The target was the transport-associated protein from Acidobacteriota.

Target sequence: MLPYYGVFDNLAFSINGSSVTLYGQVVRPTTRSDAEHAVKRIPGITRVVNNIRVLPLSRIDDSIRNQTYRSIARTGGLYRYLQGTNPSIHIVVDRGHVTLEGIVSGRGDRTLAYVAANQVPGVFSVTNNLRVNGESELR

Starting nanobody, numbered sequentially rather than by an antibody scheme: QVQLVESGGGLVQSGDSLRLSCTASGRISDLNSMGWYRQAPGKRRELVADIDRSGSTEYADSVKGRFTISRDNTKDTVYLQMNSLKPEDTAVYYCNAEGRGTYTQYWGKGTQVTVSS

Modelled complex:
């Protein structure tokens, strides 16, 4: 449905009646428009509000994306969260600030993903928003 | 700020047991979780065991059945009982704590465990 939605993008939505609001951050503008078009095709939807942000074009941020991906992928079994058509970890990079989004199966994996991301040169900060299956909401 | 001090590491033979201790500078009942990670030369740090506020535990597959994590809230200390040690368990073992609300990570300086064959 969204062929270019990947590990470096993060999308979310909310529904109110027949209205859908889209949120998140994406690398490519085409991913933003494709998401809107996909939702508009759903029967019963009469309004789509597109609040998706397109991340700035940046060679430095692209380097951080690739290095963060590799650092997490080579860390103790974490590559399984990055593979496939529906990665469970999403790596959002905006002007050197890395945010980890998604779901992992254990607290150890959340901690190790954070460590791996912090090892990447040029990263200004890492925000760890990973959730653990079966754990309470962030406190 | 939480400070973590590990103890109990050393050199042992295959099949031996060791008990690691990690004492926190604050009340461990106020932390989200505490646990143990290890790093062997040339390898990335990996989870060994973790225990949360409710007492729920998590173990790496490689140590299940041999290692037991426990805590003593009256001493603000977390223990790792390591039985049936193997040369593959050789590593620096780091104590970790995760703060409530923000998931701030605190790390000890590590203690060396060496298992000779």
């Amino acid at each position: 449905m969204l062929p270019y939605y990947g590990v470096f993008d993060n999308l979310a939505f909310s529904i109110n009646g027949s209205s859908v609001t889209l949120y998140g951050q994406v690398v490519r503008p085409t991913t933003r428009s494709d998401a809107e078009h996909a939702v508009k095709r759903i029967p019963g939807i009469t309004r789509v509000v597109n609040n998706i942000r397109v991340l700035p074009l940046s060679r430095i941020d692209d380097s951080i994306r690739n290095q963060t991906y590799r650092s997490i992928a080579r860390t103790g079994g974490l590559y399984r969260y990055l593979q496939g058509t529906n990665p469970s970890i999403h790596i959002v990079v905006d002007r050197g600030h890395v945010t980890l989004e998604g779901i992992v199966s254990g607290r150890g994996d959340r901690t190790l993903a954070y460590v791996a991301a912090n090892q990447v040169p040029g990263v200004f900060s890492v925000t760890n928003n990973l959730r653990v299956n079966g754990e309470s909401e962030l406190r | 700020q939480v400070q973590l001090v590990e103890s109990g590491g050393g050199l042992v033979q295959s099949g031996d047991s060791l008990r690691l201790s990690c004492t926190a500078s604050g009340r461990i009942s106020d932390l989200n979780s505490m646990g143990w990670y290890r790093q062997a030369p040339g390898k990335r740090r990996e989870l060994v065991a973790d225990i949360d506020r409710s007492g729920s535990t998590e173990y790496a597959d490689s140590v299940k059945g041999r290692f037991t994590i426990s805590r003593d809230n009256t001493k603000d200390t977390v223990y790792l009982q390591m039985n049936s040690l193997k040369p593959e368990d050789t590593a620096v073992y780091y104590c970790n704590a995760e703060g409530r609300g923000t998931y701030t990570q605190y790390w000890g300086k590590g203690t060396q465990v060496t298992v000779s064959s």

All structures and binding outcomes described here were computed predictions, not measurements.

The first mutant combined Ser33→Glu in the binder's CDR1 with Glu98→Asp in CDR3. Ser33 had grazed target Arg107, while Glu98 had formed a salt bridge with target Arg110, near the like-charged Glu135. The predicted result for the pair was a large loss of binding. The mutant could not be placed reliably on the target. A shorter aspartate may have reached Arg110 poorly, but the two effects could not be separated, and the starting design remained the parent.

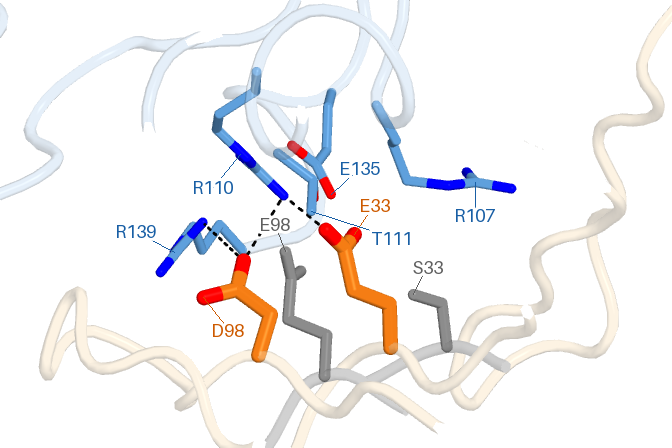
Ser33→Glu and Glu98→Asp, with old side chains in gray, new ones in orange and target residues, including Arg107, Arg110 and Glu135, in blue. Only one of the repeated predictions is pictured each time, with dashes for its possible hydrogen bonds; the text goes by what most predictions agree on, which may be fewer bonds.

Arg100→Leu replaced a CDR3 residue that had made only marginal contact with target Arg139. Predicted binding went down. No dependable binding geometry emerged, and the arginine's slight contact did not explain the loss.

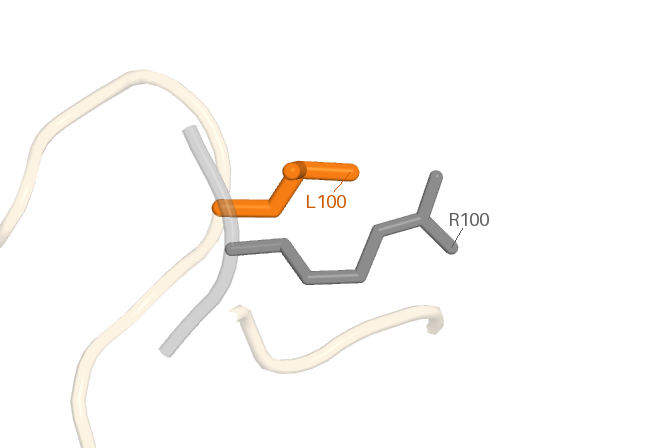
Arg100→Leu, with no target residue near enough to be drawn.

Ser33→Ile changed only the serine at the fringe of target Arg107. Introduced into the parent, it produced a loss in modelled binding. The binder's placement was uncertain. A branched hydrophobic group may have been ill suited to this charged neighborhood, although no contact established that.

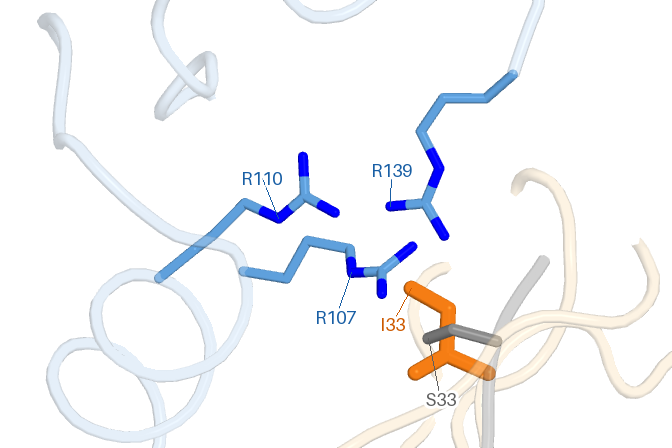
Ser33→Ile with target Arg107, Arg110 and Arg139.

Asp52→Leu removed a CDR2 carboxylate that had rested against target Arg107 and formed a salt bridge with it. With this substitution, the nanobody was predicted to become a much weaker binder. It settled into no well-defined complex, plausibly because leucine offered neither charge nor hydrogen bonds to a strongly polar site.

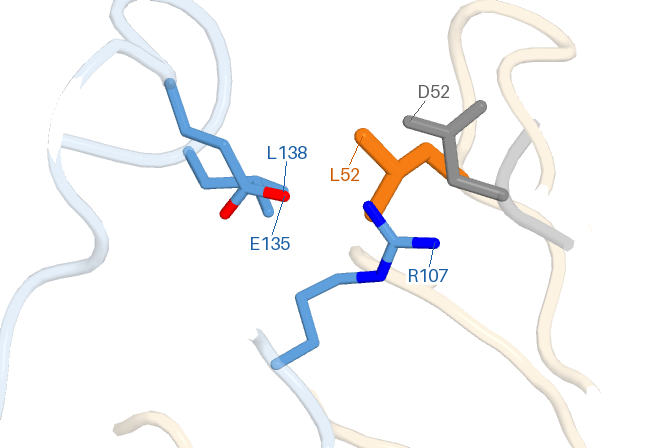
Asp52→Leu with target Arg107, Glu135 and Leu138.

Gln105→Tyr altered a CDR3 residue that had lain against target Thr111 and Tyr114. According to the prediction, this mutant bound better than the parent. Tyrosine kept both helix contacts and added a hydrogen bond to target Asn128, suggesting that its ring could cover the helix while its hydroxyl reached the neighboring strand. This mutant became the parent.

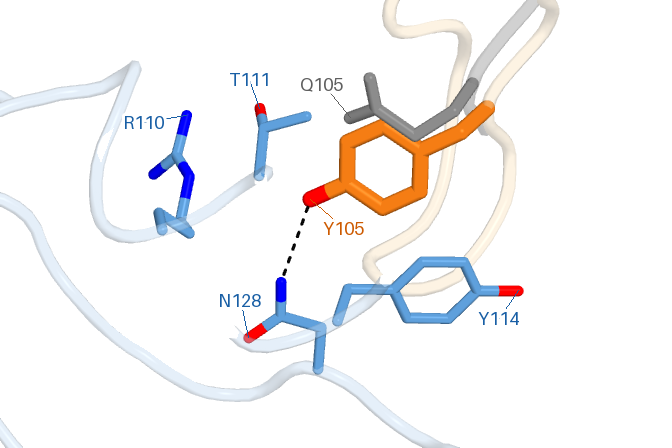
Gln105→Tyr with target Arg110, Thr111, Tyr114 and Asn128.

Glu58→Trp replaced a CDR2 glutamate that had contacted target Gly106 and hydrogen-bonded to the backbone of Arg107 and Gly108. Computed binding was severely impaired. No reliable arrangement was found for the complex. The carboxylate had probably capped exposed backbone amides at the start of the target helix, a role that an indole could not fill.

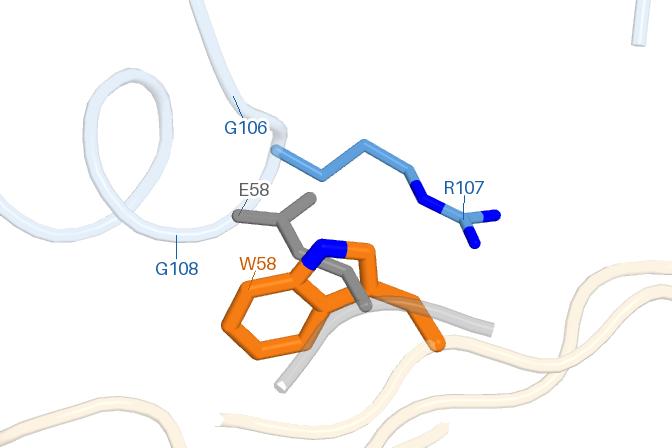
Glu58→Trp with target Gly106, Arg107 and Gly108.

The next mutant carried Ser33→Ala, Arg53→Ser, Arg100→Ser and Tyr105→Asn. In the parent, Ser33 and Arg53 had skimmed target Arg107 and Arg139, respectively, Arg100 had lacked a steady partner, and Tyr105 had engaged target Thr111, Tyr114 and Asn128. The prediction for this set was a loss of binding. Asn105 hydrogen-bonded to Thr111 but gave up the tyrosine's packing and its link to Asn128, while the other new residues touched the target faintly at most. Removal of the ring was a likely contributor, though it was not tested alone.

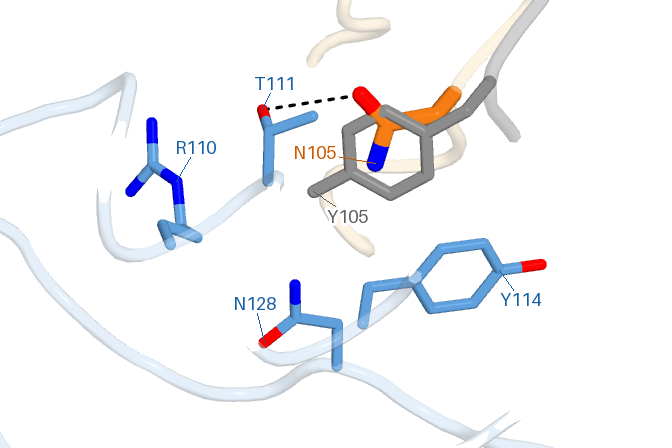
Tyr105→Asn with target Arg110, Thr111, Tyr114 and Asn128.

Thr102→Asn and Tyr103→Gln were made together in CDR3, where Thr102 had made no persistent contact and Tyr103 had leaned on target Thr127. Predicted binding went up. Asn102 hydrogen-bonded to target Arg139 and Gln103 to the backbone of target Asn128, while binder Glu58 gained packing against Arg107. Amides, which both donate and accept hydrogen bonds, appeared to suit this polar surface. Neither substitution could be credited separately, and both were carried forward.

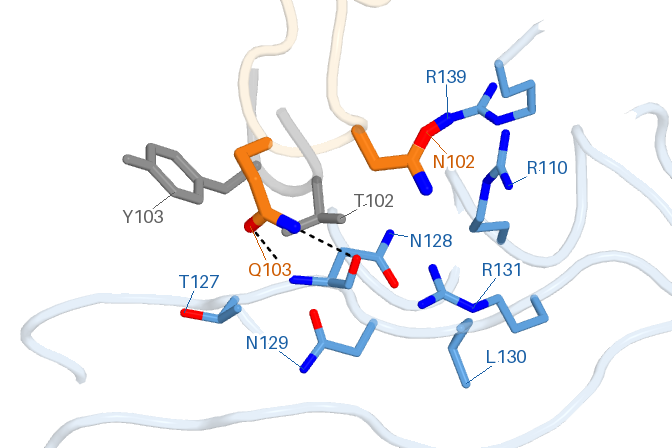
Thr102→Asn and Tyr103→Gln with target residues including Thr127, Asn128, Asn129 and Arg139.

Glu58→Gly deleted the side chain that had fitted against target Gly106 and Arg107 and bonded to the backbone of Arg107 and Gly108. In the parent background, it produced a large loss in predicted binding. Gly58 scarcely reached Arg107, and new contacts from binder Asn32, Arg53 and Arg100 to the target's terminal Leu138 and Arg139 did not compensate. Since glycine and tryptophan both fared badly, the glutamate's hydrogen bonds probably mattered more than size alone.

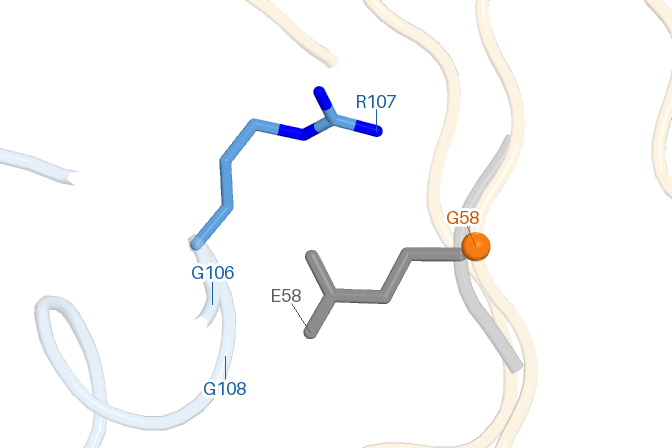
Glu58→Gly with target Gly106, Arg107 and Gly108.

Arg53→Tyr and Gln103→Glu changed residues that had hydrogen-bonded to the target backbone at Leu138 and Asn128, respectively. Once both were introduced, the nanobody became a weaker binder in the model. Tyr53 found no stable partner and Glu103 only rested against target Thr127, although binder Arg44 gained a hydrogen bond to target Ser71. Either lost backbone bond could have accounted for the decline; unlike glutamine, a charged glutamate side chain cannot donate to a carbonyl.

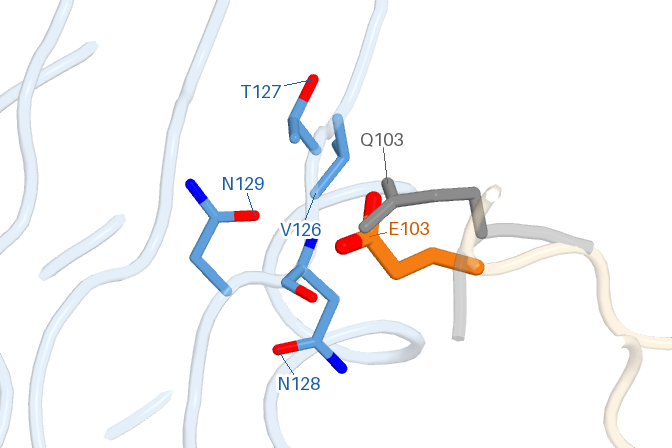
Gln103→Glu with target Val126, Thr127, Asn128 and Asn129.

Ser56→Asp placed an acid at a CDR2 position whose own backbone had hydrogen-bonded to target Arg107. The mutant was predicted to bind about as well as the parent, which was retained. Asp56 kept that bond and added a salt bridge to Arg107, but binder Glu58 lost its packing on the same arginine. With binder Asp50 and Asp52 already paired to Arg107, another acid may have had little to add.

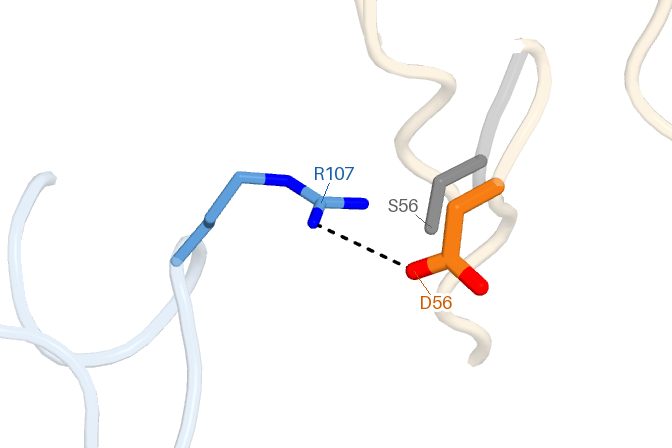
Ser56→Asp with target Arg107.

Ser56→Asp was then combined with Asp52→Asn, Thr57→Glu and Gly101→Asn. Target Arg107 had been held by the Ser56 backbone and the Asp52 salt bridge and brushed by Thr57, whereas Gly101 had made no lasting contact. Modelled binding was improved, and all four substitutions entered the parent.

Asn52 lost the salt bridge but stayed against Arg107 and hydrogen-bonded to target Glu135. Asp56 made only the backbone bond, and positions 57 and 101 remained peripheral. Elsewhere, binder Arg44 bonded to target Ser71, the Asn102 backbone bonded to target Arg110, and Gln103 packed against target Asn128. A neutral amide may have suited a site flanked by opposite charges, though its contribution was not isolated. Taken with the leucine result, this suggested that position 52 needed polarity more than charge.

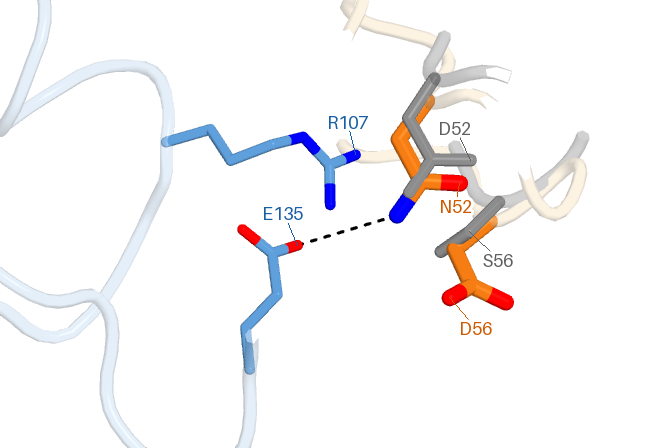
Asp52→Asn and Ser56→Asp with target Arg107 and Glu135.

Asp56→Glu and Asn102→Ser altered residues that had used their backbones to bond to target Arg107 and Arg110, respectively. The prediction was essentially no change in binding, and the parent was kept. Both bonds persisted, as might be expected for main-chain interactions after modest exchanges of side chain.

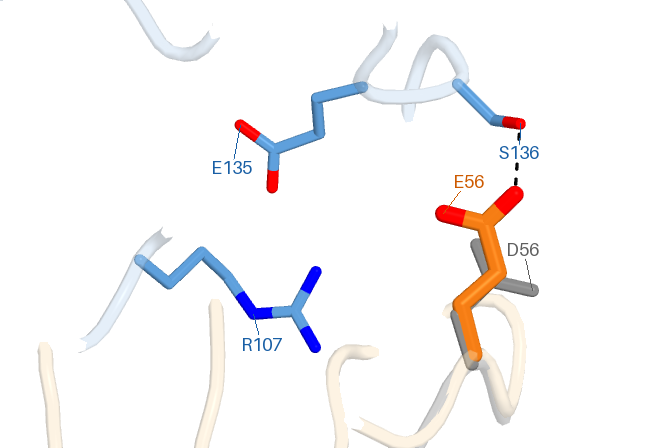
Asp56→Glu with target Arg107, Glu135 and Ser136.

Asn102→Tyr was paired with Tyr105→Val. The Asn102 backbone had bonded to target Arg110, while Tyr105 had bonded to Arg110 and Asn128 and covered Thr111 and Tyr114. Computed binding fell sharply. Tyr102 lay against Arg110 without the backbone bond, and Val105 retained only the Tyr114 contact. Added contacts from binder Arg44 to target Thr75, and from Gln103 to target Tyr114 and Thr127, did not offset this. Valine was probably too short to span helix and strand, although Tyr102 may also have contributed.

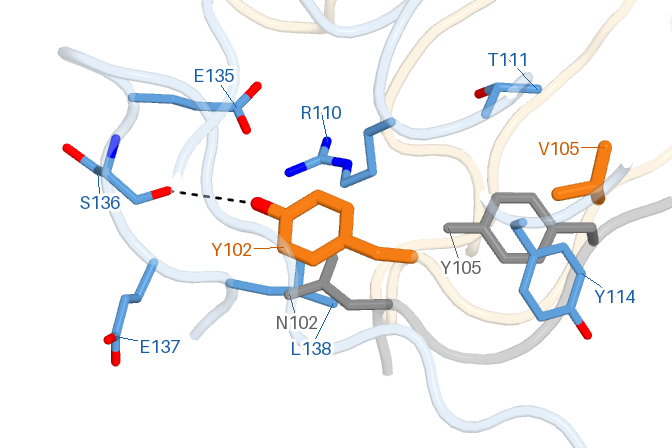
Asn102→Tyr and Tyr105→Val with target residues including Arg110, Thr111 and Tyr114.

Glu98→Tyr and Tyr105→Arg replaced both the salt-bridge partner of target Arg110 and the tyrosine that had contacted Arg110, Thr111, Tyr114 and Asn128. Introduced into the parent, they produced a large loss in predicted binding. The nanobody docked differently, with Tyr98 against target Val27 and Arg28. Arg105 contacted target Leu57 and formed a salt bridge with Asp62, close to the like-charged Arg65. Removing an acid and adding a base near Arg110 plausibly disfavored the original site.

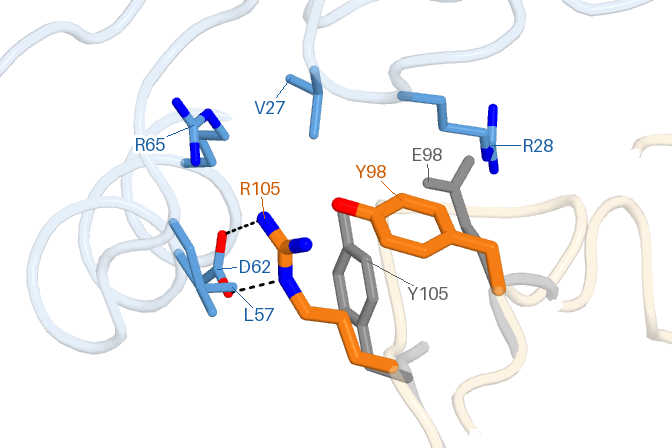
Glu98→Tyr and Tyr105→Arg, with the parent superimposed on the mutant's pose, beside target Val27, Arg28, Leu57, Asp62 and Arg65.

The best design overall carried Asp52→Asn, Ser56→Asp, Thr57→Glu, Gly101→Asn, Thr102→Asn, Tyr103→Gln and Gln105→Tyr. It was predicted to bind far better than the starting nanobody, with moderate confidence in the modelled interface.

Final sequence: QVQLVESGGGLVQSGDSLRLSCTASGRISDLNSMGWYRQAPGKRRELVADINRSGDEEYADSVKGRFTISRDNTKDTVYLQMNSLKPEDTAVYYCNAEGRNNQTYYWGKGTQVTVSS

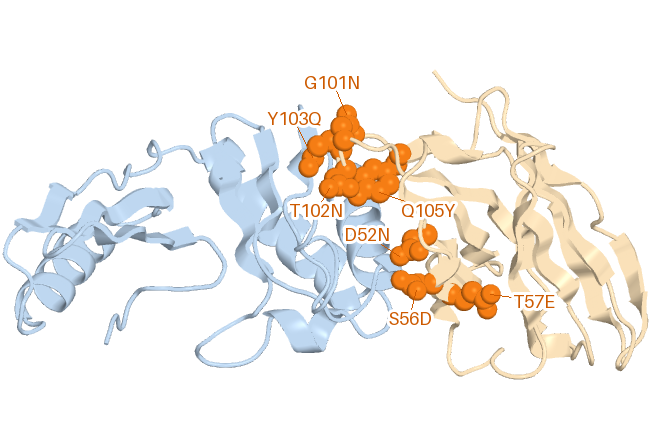
The final complex, with the target in pale blue, the binder in pale orange and side chains that differ from the start as orange spheres.

The predictions favored a binder that gripped the target helix from Arg107 to Gln119 and reached across to Asn128. The clearest preferences were glutamate at binder position 58, for the backbone at the start of the helix, and tyrosine at 105, joining helix packing to a hydrogen bond with the strand. Asn52 near target Arg107 and Glu135, Glu98 opposite Arg110, and Gln103 against Asn128 were also favored, though on evidence from combined substitutions. Positions 56 and 102 bonded through their backbones and tolerated modest polar exchanges.

Other binder residues supported the modelled interface but were never varied. Asp50 paired with target Arg107, framework Tyr37, Leu47 and Trp107 covered the helix, and Arg44 hydrogen-bonded to target Ser71, Thr75 and Gln119. The predictions argued against aliphatic replacements at 33, 52 and 100, against removing Glu58, and against combinations that gave up Glu98, Gln103 or Tyr105. An extra salt bridge to Arg107 brought no predicted benefit by itself.